Mutating a minibinder against a Pseudodesulfovibrio Hpt protein

The target was an Hpt protein from Pseudodesulfovibrio: MKRFQVMIDADLQPILPRYFEIRWEELRQMEEAAGKGDGEMLRTLGHRLKGTGSSYGFRRLTELGAAIEDAGQAVDIKGAAGLIAEVRQYLEHVDIIFGSQD

The starting binder was: PSRAQRTLSRIVDVFLLPPEYSREDVEEIRRLLLQYRDELRAEGEPEAAEEILRIREDAGRMDTPESVREILRRMLRTAREAEERQRRRRQ

Computed backbone of the complex, before any changes:
């Protein structure tokens, strides 16, 4: 199983459960949108994943969010579905390493 | 949870939901920070309350993902330290 290690400032540790709770719900919405062929919703959800990935240093989520946003805008539902599966794999296998950024 | 803890949780939600912060989002964060500051004072944490007020002033200028993360980080550190002091006082 592939693991994804991410270093996060230790001061942010208390928000991580809520951060991931929101990402899991957004993933469920992405899966629903792909099943309905809803490209505009995929674009919107991809944009959110991109921005919230960037804000907290989850580079892979930023990359996947940008790609899903593009796929949604192009109404590339098959491409989006593959990218959404990668988001699920990431959320299931990410390991957080806490550090200080003095 | 205390009133301060509930207010802190509300602030965290405003930070975690949008990918971008509208003027309304920033004003909501600033309003909640003032409420949190007052609640910390009421709970016997005037030094934490002063830091929250400084954080509130800086939040008016947050305009990059890095600045947003830094404001959140400072707030959470301040909150943790206040909660630890309160816990020690109860023991």
């Amino acid at each position: 199983m592939k693991r994804f290690q991410v270093m996060i400032d230790a001061d942010l540790q208390p928000i991580l459960p809520r951060y991931f709770e929101i990402r899991w719900e957004e993933l469920r919405q992405m899966e629903e949108a792909a099943g309905k062929g809803d490209g505009e919703m995929l674009r919107t959800l991809g944009h959110r994943l991109k921005g919230t990935g960037s804000s907290y240093g989850f580079r892979r989520l930023t990359e996947l969010g940008a790609a899903i946003e593009d796929a949604g805008q192009a109404v590339d539902i098959k491409g989006a579905a593959g990218l959404i599966a990668e988001v699920r794999q990431y959320l299931e296998h990410v390991d957080i390493i806490f550090g200080s950024q003095d | 949870p205390s009133r301060a803890q509930r207010t802190l949780s509300r602030i965290v939600d405003v930070f975690l939901l949008p990918p971008e912060y509208s003027r309304e989002d920033v004003e909501e964060i600033r309003r909640l920070l003032l409420q949190y500051r007052d609640e910390l004072r009421a709970e016997g944490e005037p030094e934490a309350a002063e830091e929250i007020l400084r954080i509130r002033e800086d939040a008016g200028r947050m305009d990059t993902p890095e600045s947003v993360r830094e404001i959140l980080r400072r707030m959470l550190r301040t909150a943790r330290e206040a909660e630890e002091r309160q816990r020690r006082r109860r023991q």

Every structure and binding effect described here was computed, not measured.

1. The first variant combined L16S, L17Q and P65H. Binder L16 had nestled among the target's I15, R18, Y19, I22 and Y56, L17 met target I22 and R48, and P65 grazed target S54 and S55. For binding, these mutations were predicted to be very harmful. S16 made only a backbone hydrogen bond to target R23, and Q17 hardly engaged. The lost hydrophobic packing probably outweighed H65's new hydrogen bond to target S55.

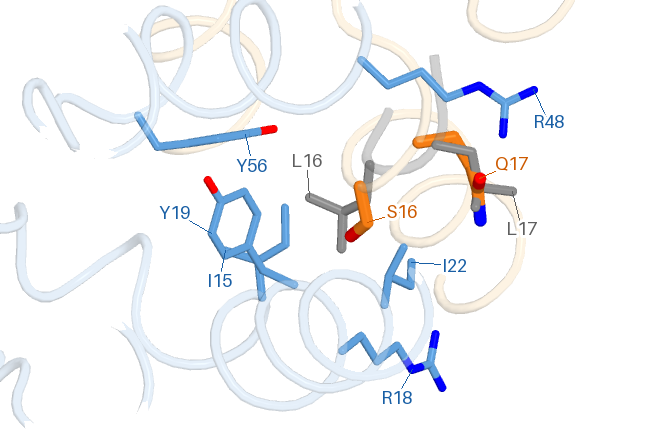
L16S and L17Q are shown with old side chains in gray, new ones in orange, and target I15, R18, Y19, I22, R48 and Y56 in blue. The close-ups each come from a single predicted structure, whose polar contacts are dashed; a bond that most other predictions lack is treated as absent in the text.

2. Again from the starting design, L16E changed that same leucine, while L72F replaced one resting on target L12 and Y56. The computed verdict was greatly reduced binding. No reliable pose emerged, so there were no new contacts to read, but burying a charge in leucine's largely nonpolar site would plausibly be costly.

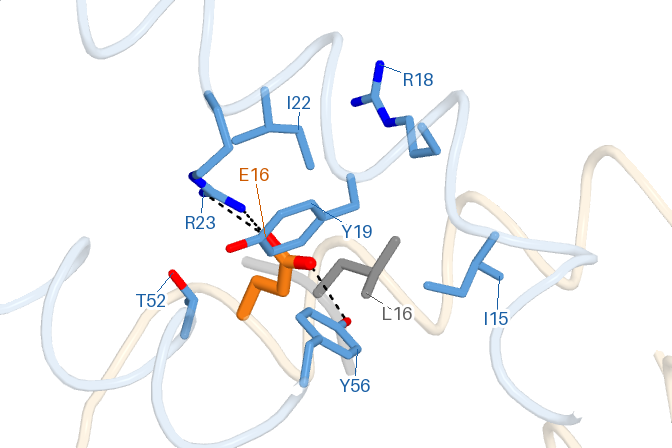
L16E is shown among target I15, R18, Y19, I22, R23, T52 and Y56.

3. P18I changed a loop proline that brushed target T52, and D58E a helix 3 residue with no lasting target contact. The predicted binding outlook was strongly positive, and this became the best design so far. Neither new side chain added contacts, but binder L16 gained a backbone hydrogen bond to target R23, and binder P65 settled against target S54 and S55. Removing the proline may have let the binder reseat, though neither mutation was tested alone.

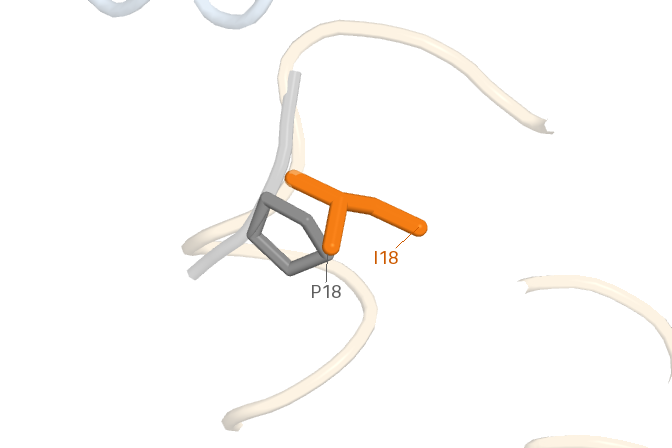
P18I is shown with no target residue near enough to draw.

4. Y21F, R61G and I71T came next. Binder Y21 had skimmed target S55 and Y56, while the other two had no regular partner on the target. The mutations left the modelled hold tighter than in the best design so far, and all three were carried forward. None of the new residues engaged the target steadily. Binder P19 regained packing against target G51, and binder R77 against target D11, but the contacts did not clearly explain the gain.

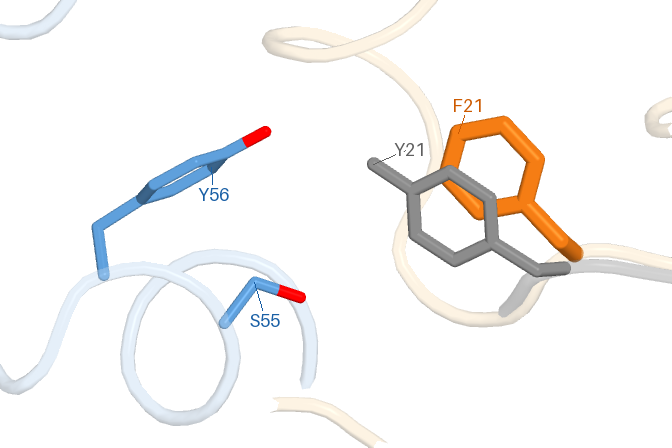
Y21F is shown with target S55 and Y56.

5. P65N and L72F altered helix 4, where P65 lay against target S54, and L72 against target L12 and Y56. Engineered into the best design so far, they loosened predicted binding and were dropped. N65 hydrogen-bonded to target S54 and S55, and F72 additionally reached target I15. However, binder R69 came away from target L12, so the new contacts may have displaced useful ones.

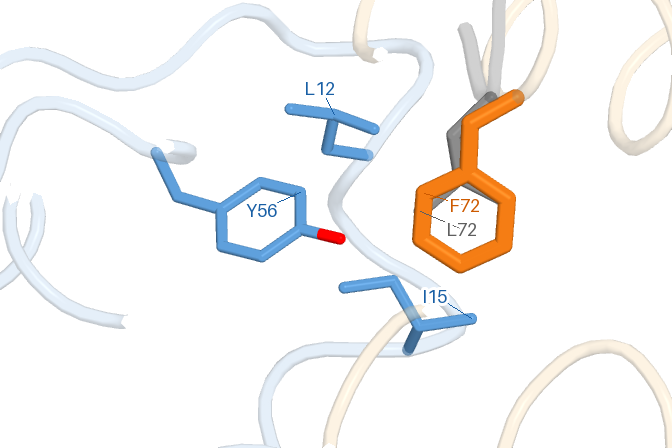
L72F is shown with target L12, I15 and Y56.

6. L17M, L76V and R77K were tried together. Binder L17 had touched target I22, L76 covered target L12 and I15, and R77 formed salt bridges with target D11 and D102. For predicted binding, the set was essentially inconsequential, and it was not kept. M17 still met target I22, V76 shifted to target P14, and K77 touched target D11 without the bridges. These positions apparently tolerated chemically similar replacements.

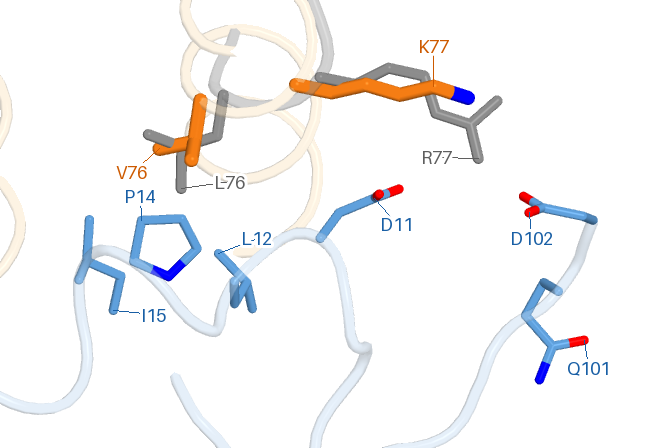
L76V and R77K are shown with target D11, L12, P14, I15, Q101 and D102.

7. I18T and R77N replaced the loop isoleucine near target T52 and the arginine paired with target D11 and D102. The computed verdict was roughly unchanged binding, so neither was retained. T18 stayed peripheral, N77 hydrogen-bonded to target D11, and binder R80 lost its salt bridge to that aspartate. The charge pairs made by binder R77 and R80 therefore seemed dispensable.

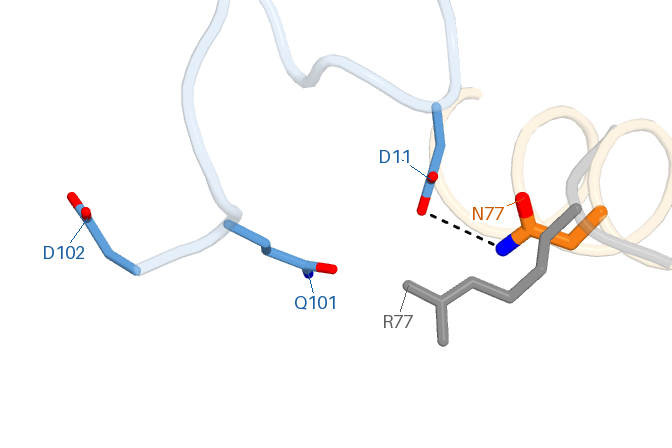
R77N is shown with target D11, Q101 and D102.

8. In helix 1, F15E changed a residue whose backbone hydrogen-bonded to target Y56, and L17F one that leaned on target I22. The predicted outlook was strongly negative. E15 kept the backbone bond and F17 added target R18, while binder R69 slipped off target Y56. These modest changes explained little, although a charge at position 15 or extra bulk at 17 might have disturbed the seating around binder L16.

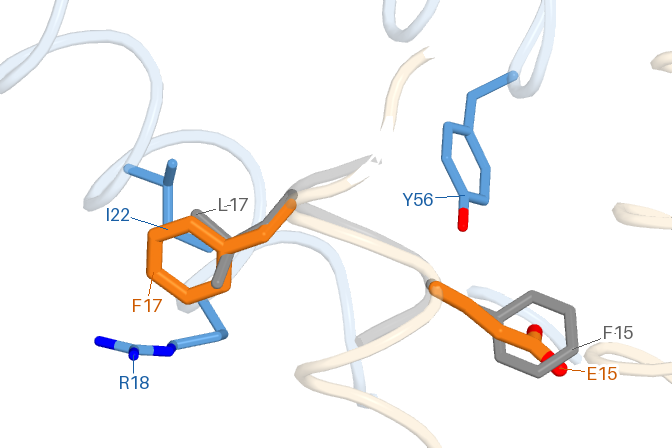
L17F and F15E are shown with target R18, I22 and Y56.

9. R69M and R80N replaced two helix 4 arginines. Binder R69 had lain across target L12, S55 and Y56, hydrogen-bonding to the S55 backbone, and R80 had paired with target D11. The mutations left the modelled hold looser. M69 preserved the packing without the hydrogen bond, N80 disengaged, and binder R73 lost its bridge to target D11. Since R80's bridge had seemed expendable in variant 7, the losses at binder positions 69 and 73 were likelier causes.

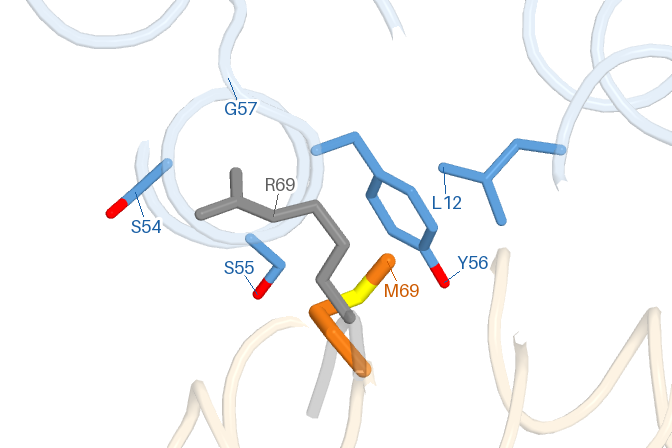
R69M is shown with target L12, S54, S55, Y56 and G57.

10. R69V revisited that arginine, alongside L76K at the leucine covering target L12 and I15. Built into the best design so far, the pair sharply loosened predicted binding. V69 no longer reached target S55, K76 kept only target I15, and binder L16 lost touch with that isoleucine. Valine could not supply arginine's hydrogen bond, and lysine's charge probably suited the nonpolar patch poorly, so either could have contributed.

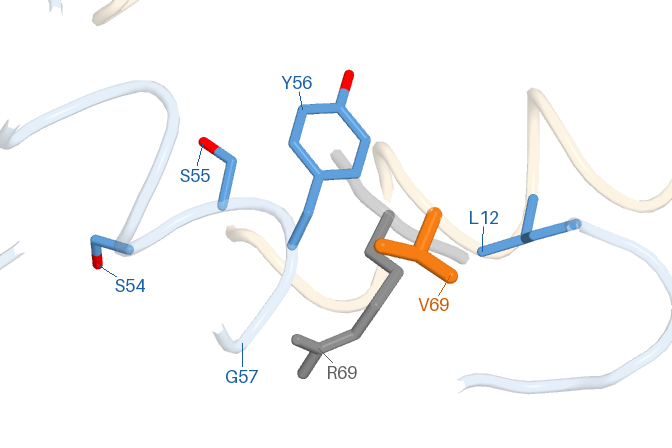
R69V is shown with target L12, S54, S55, Y56 and G57.

11. V26I, L53A and T64S changed binder residues in helix 2, helix 3 and a loop, none in sustained contact with the target. For binding, they were predicted to be of little consequence, and they were left behind. The replacements made no lasting contacts either, which probably explained the indifference.

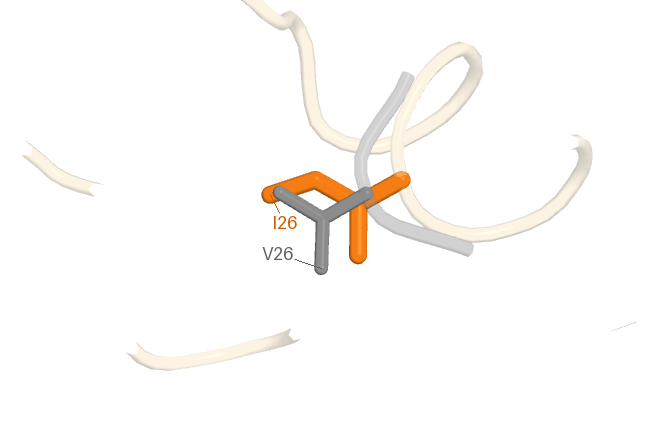
V26I is shown with no target residue within drawing distance.

12. E20L replaced a loop glutamate hydrogen-bonded to target H47, and R73H an arginine that lay along target D9 and D11, forming a salt bridge with the latter. The computed verdict was much reduced binding. L20 only grazed target H47, and H73 offered target D11 a hydrogen bond instead of the bridge. A shorter, mostly neutral histidine plausibly served this acidic patch less well, though E20L may have shared the blame.

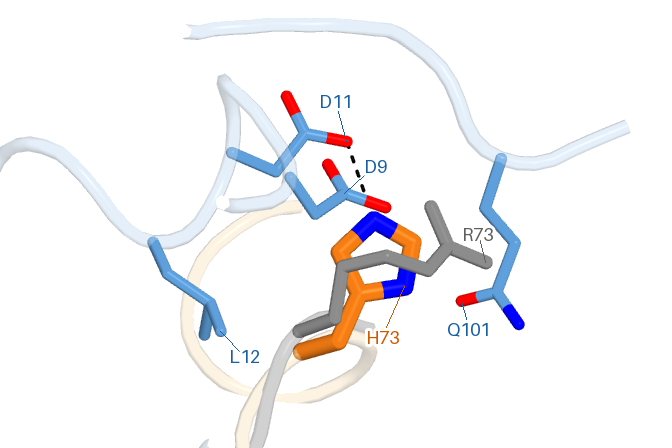
R73H is shown with target D9, D11, L12 and Q101.

13. L16Q and R77S changed the leucine enclosed by target I15, R18, Y19, I22 and Y56, and the arginine bridging target D11 and D102. The modelled binding outlook was strongly negative. Q16 lost the packing against target R18, I22 and Y56, and S77 scarcely reached target D11. Because position 77 had tolerated other replacements, polar glutamine in the hydrophobic site was the stronger suspect.

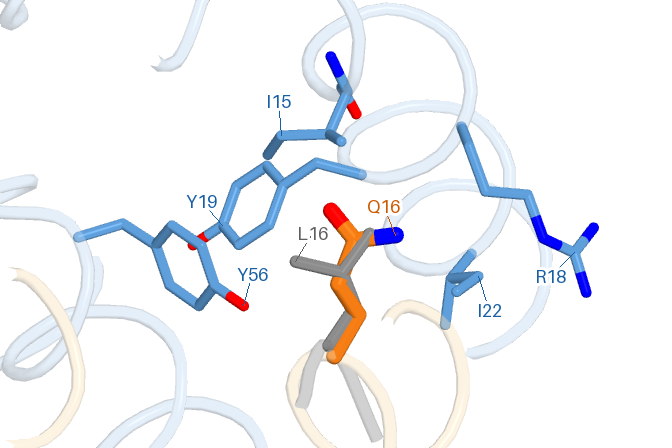
L16Q is shown among target I15, R18, Y19, I22 and Y56.

14. L16F and P65Y put aromatic rings in place of that enclosed leucine and the proline beside target S54. They left the predicted hold looser than in the best design so far. F16 retained all of leucine's partners and Y65 spread over target G51, S54 and S55, but binder L17 parted from target I22. Either ring may have been too bulky for a snug fit.

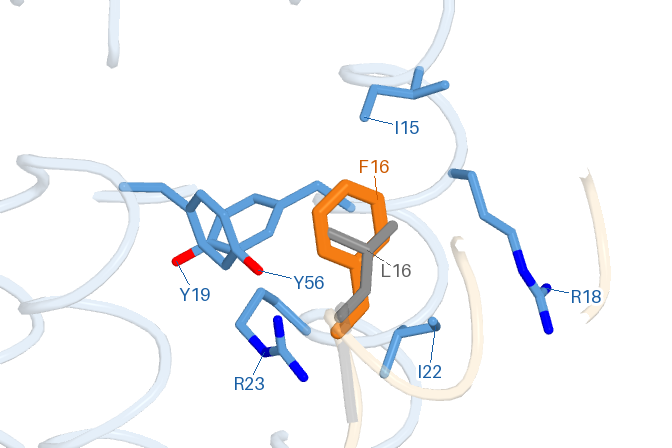
L16F is shown among target I15, R18, Y19, I22, R23 and Y56.

15. L16Y, R77S and R80Y changed the same leucine and two arginines that paired with target D11. Introduced into the best design so far, they greatly weakened predicted binding. The binder could not be placed on the target with any certainty. Tyrosine's size and hydroxyl might have fitted the leucine site badly, but the arginine losses could also have mattered.

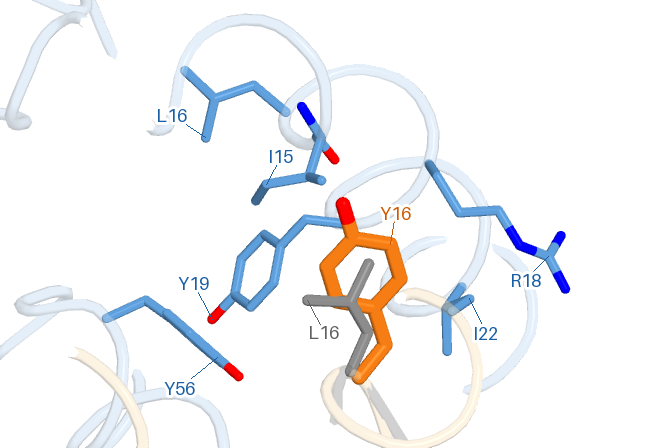
L16Y is laid onto the earlier design's pose, with target I15, L16, R18, Y19, I22 and Y56.

16. I18T, P19S and P65T followed. Binder I18 had brushed target T52, P19 rested against target H47, R48 and G51, and P65 met target S54. For binding, the combination was predicted to be harmful. S19 lost target H47, while T65 added target S55. As I18T had been tolerated in variant 7, the cost more likely came from giving up the shape or rigidity of one or both prolines.

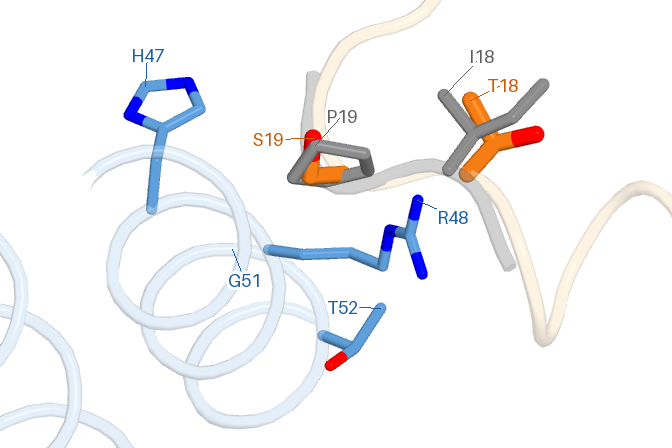
P19S and I18T are shown with target H47, R48, G51 and T52.

17. L72F and R73P changed neighbours in helix 4, the first touching target L12 and Y56, the second target D9 and D11. The computed verdict was severely reduced binding. F72 again added target I15, P73 met only target L12, and binder R69 lost its hydrogen bond to target S55. Proline removed the charge pairing and probably distorted the helix, although L72F had also appeared in other weakened variants.

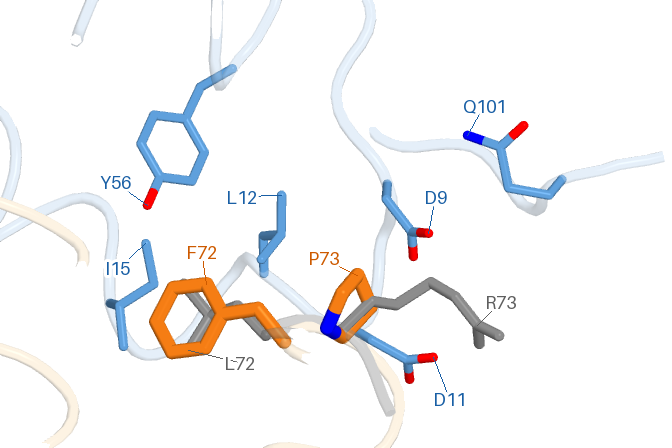
R73P and L72F are shown with target D9, D11, L12, I15, Y56 and Q101.

18. I18S changed the loop residue near target T52, and R69H the arginine spanning target L12, S55 and Y56. The predicted outlook was negative. H69 kept the hydrogen bond to the target's S55 backbone but lost target L12, while S18 made only glancing contacts. Taken with variant 9, this suggested that position 69 needed both reach and a hydrogen-bond donor, though serine's share was unresolved.

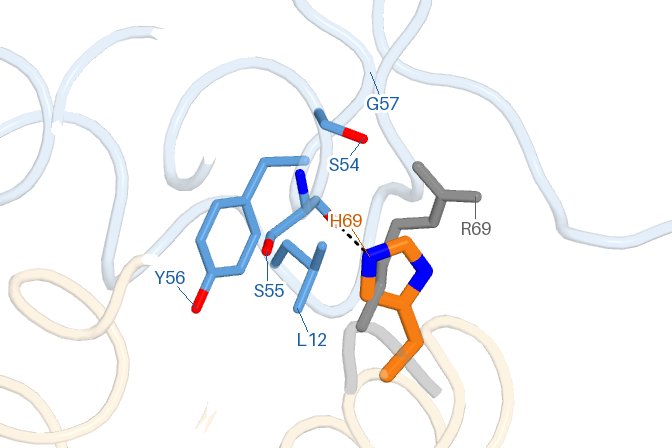
R69H is shown with target L12, S54, S55, Y56 and G57.

19. E20Q and L72I replaced the glutamate bonded to target H47 and the leucine on target L12 and Y56. They left the modelled hold about as it was and were not adopted. Q20 merely brushed target H47, and I72 moved to target I15. The hydrogen bond thus seemed inessential, pointing toward R73H in variant 12, and a similarly sized aliphatic residue appeared adequate at position 72.

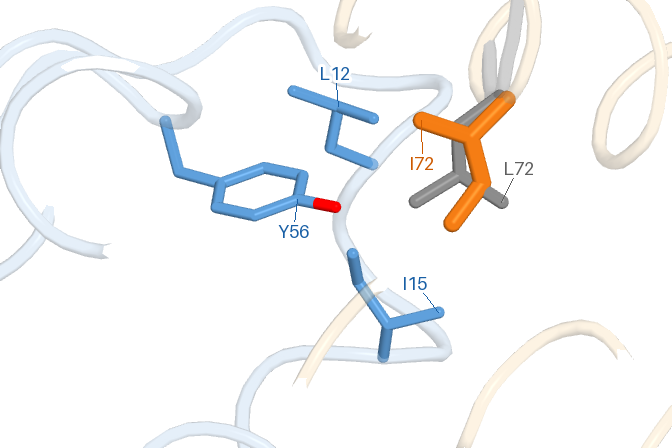
L72I is shown with target L12, I15 and Y56.

The best design overall was variant 4, carrying P18I, Y21F, D58E, R61G and I71T. It had a confidently modelled interface and was predicted to bind far better than the start.

Its sequence was: PSRAQRTLSRIVDVFLLIPEFSREDVEEIRRLLLQYRDELRAEGEPEAAEEILRIREEAGGMDTPESVRETLRRMLRTAREAEERQRRRRQ

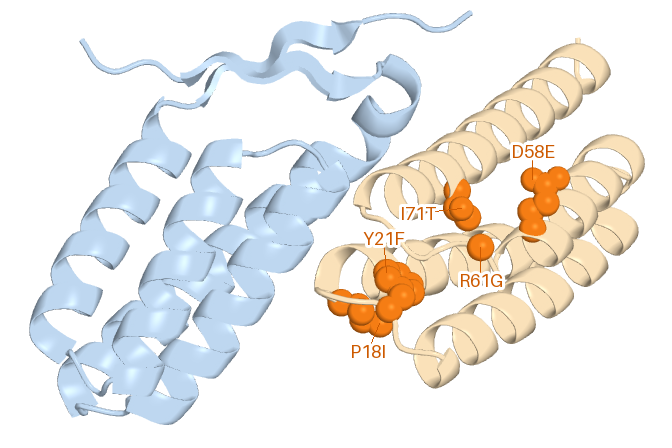
The whole final complex is shown with the target in pale blue, the binder in pale orange, and side chains that differ from the start as orange spheres.

So what did this target want from a binder? Above all, the predictions favored leucine at binder position 16, among target I15, R18, Y19, I22 and Y56. They also favored arginine at 69, to span target L12 and Y56 while bonding to the target's S55 backbone, and arginine at 73, facing target D9 and D11. Around these, they favored aliphatic side chains at binder positions 17, 72 and 76, and keeping binder F15, P19 and P65, while positions 20 and 77 appeared more forgiving. The predicted gains came from mutations at or beyond the rim of the interface, with its central residues left intact.

Because mutations always came in groups, each preference remained an inference. With that caution, the predictions argued against polar, charged or aromatic residues at binder position 16, shorter side chains at 69 or 73, phenylalanine at 72, a charge at 76, and proline in the middle of helix 4.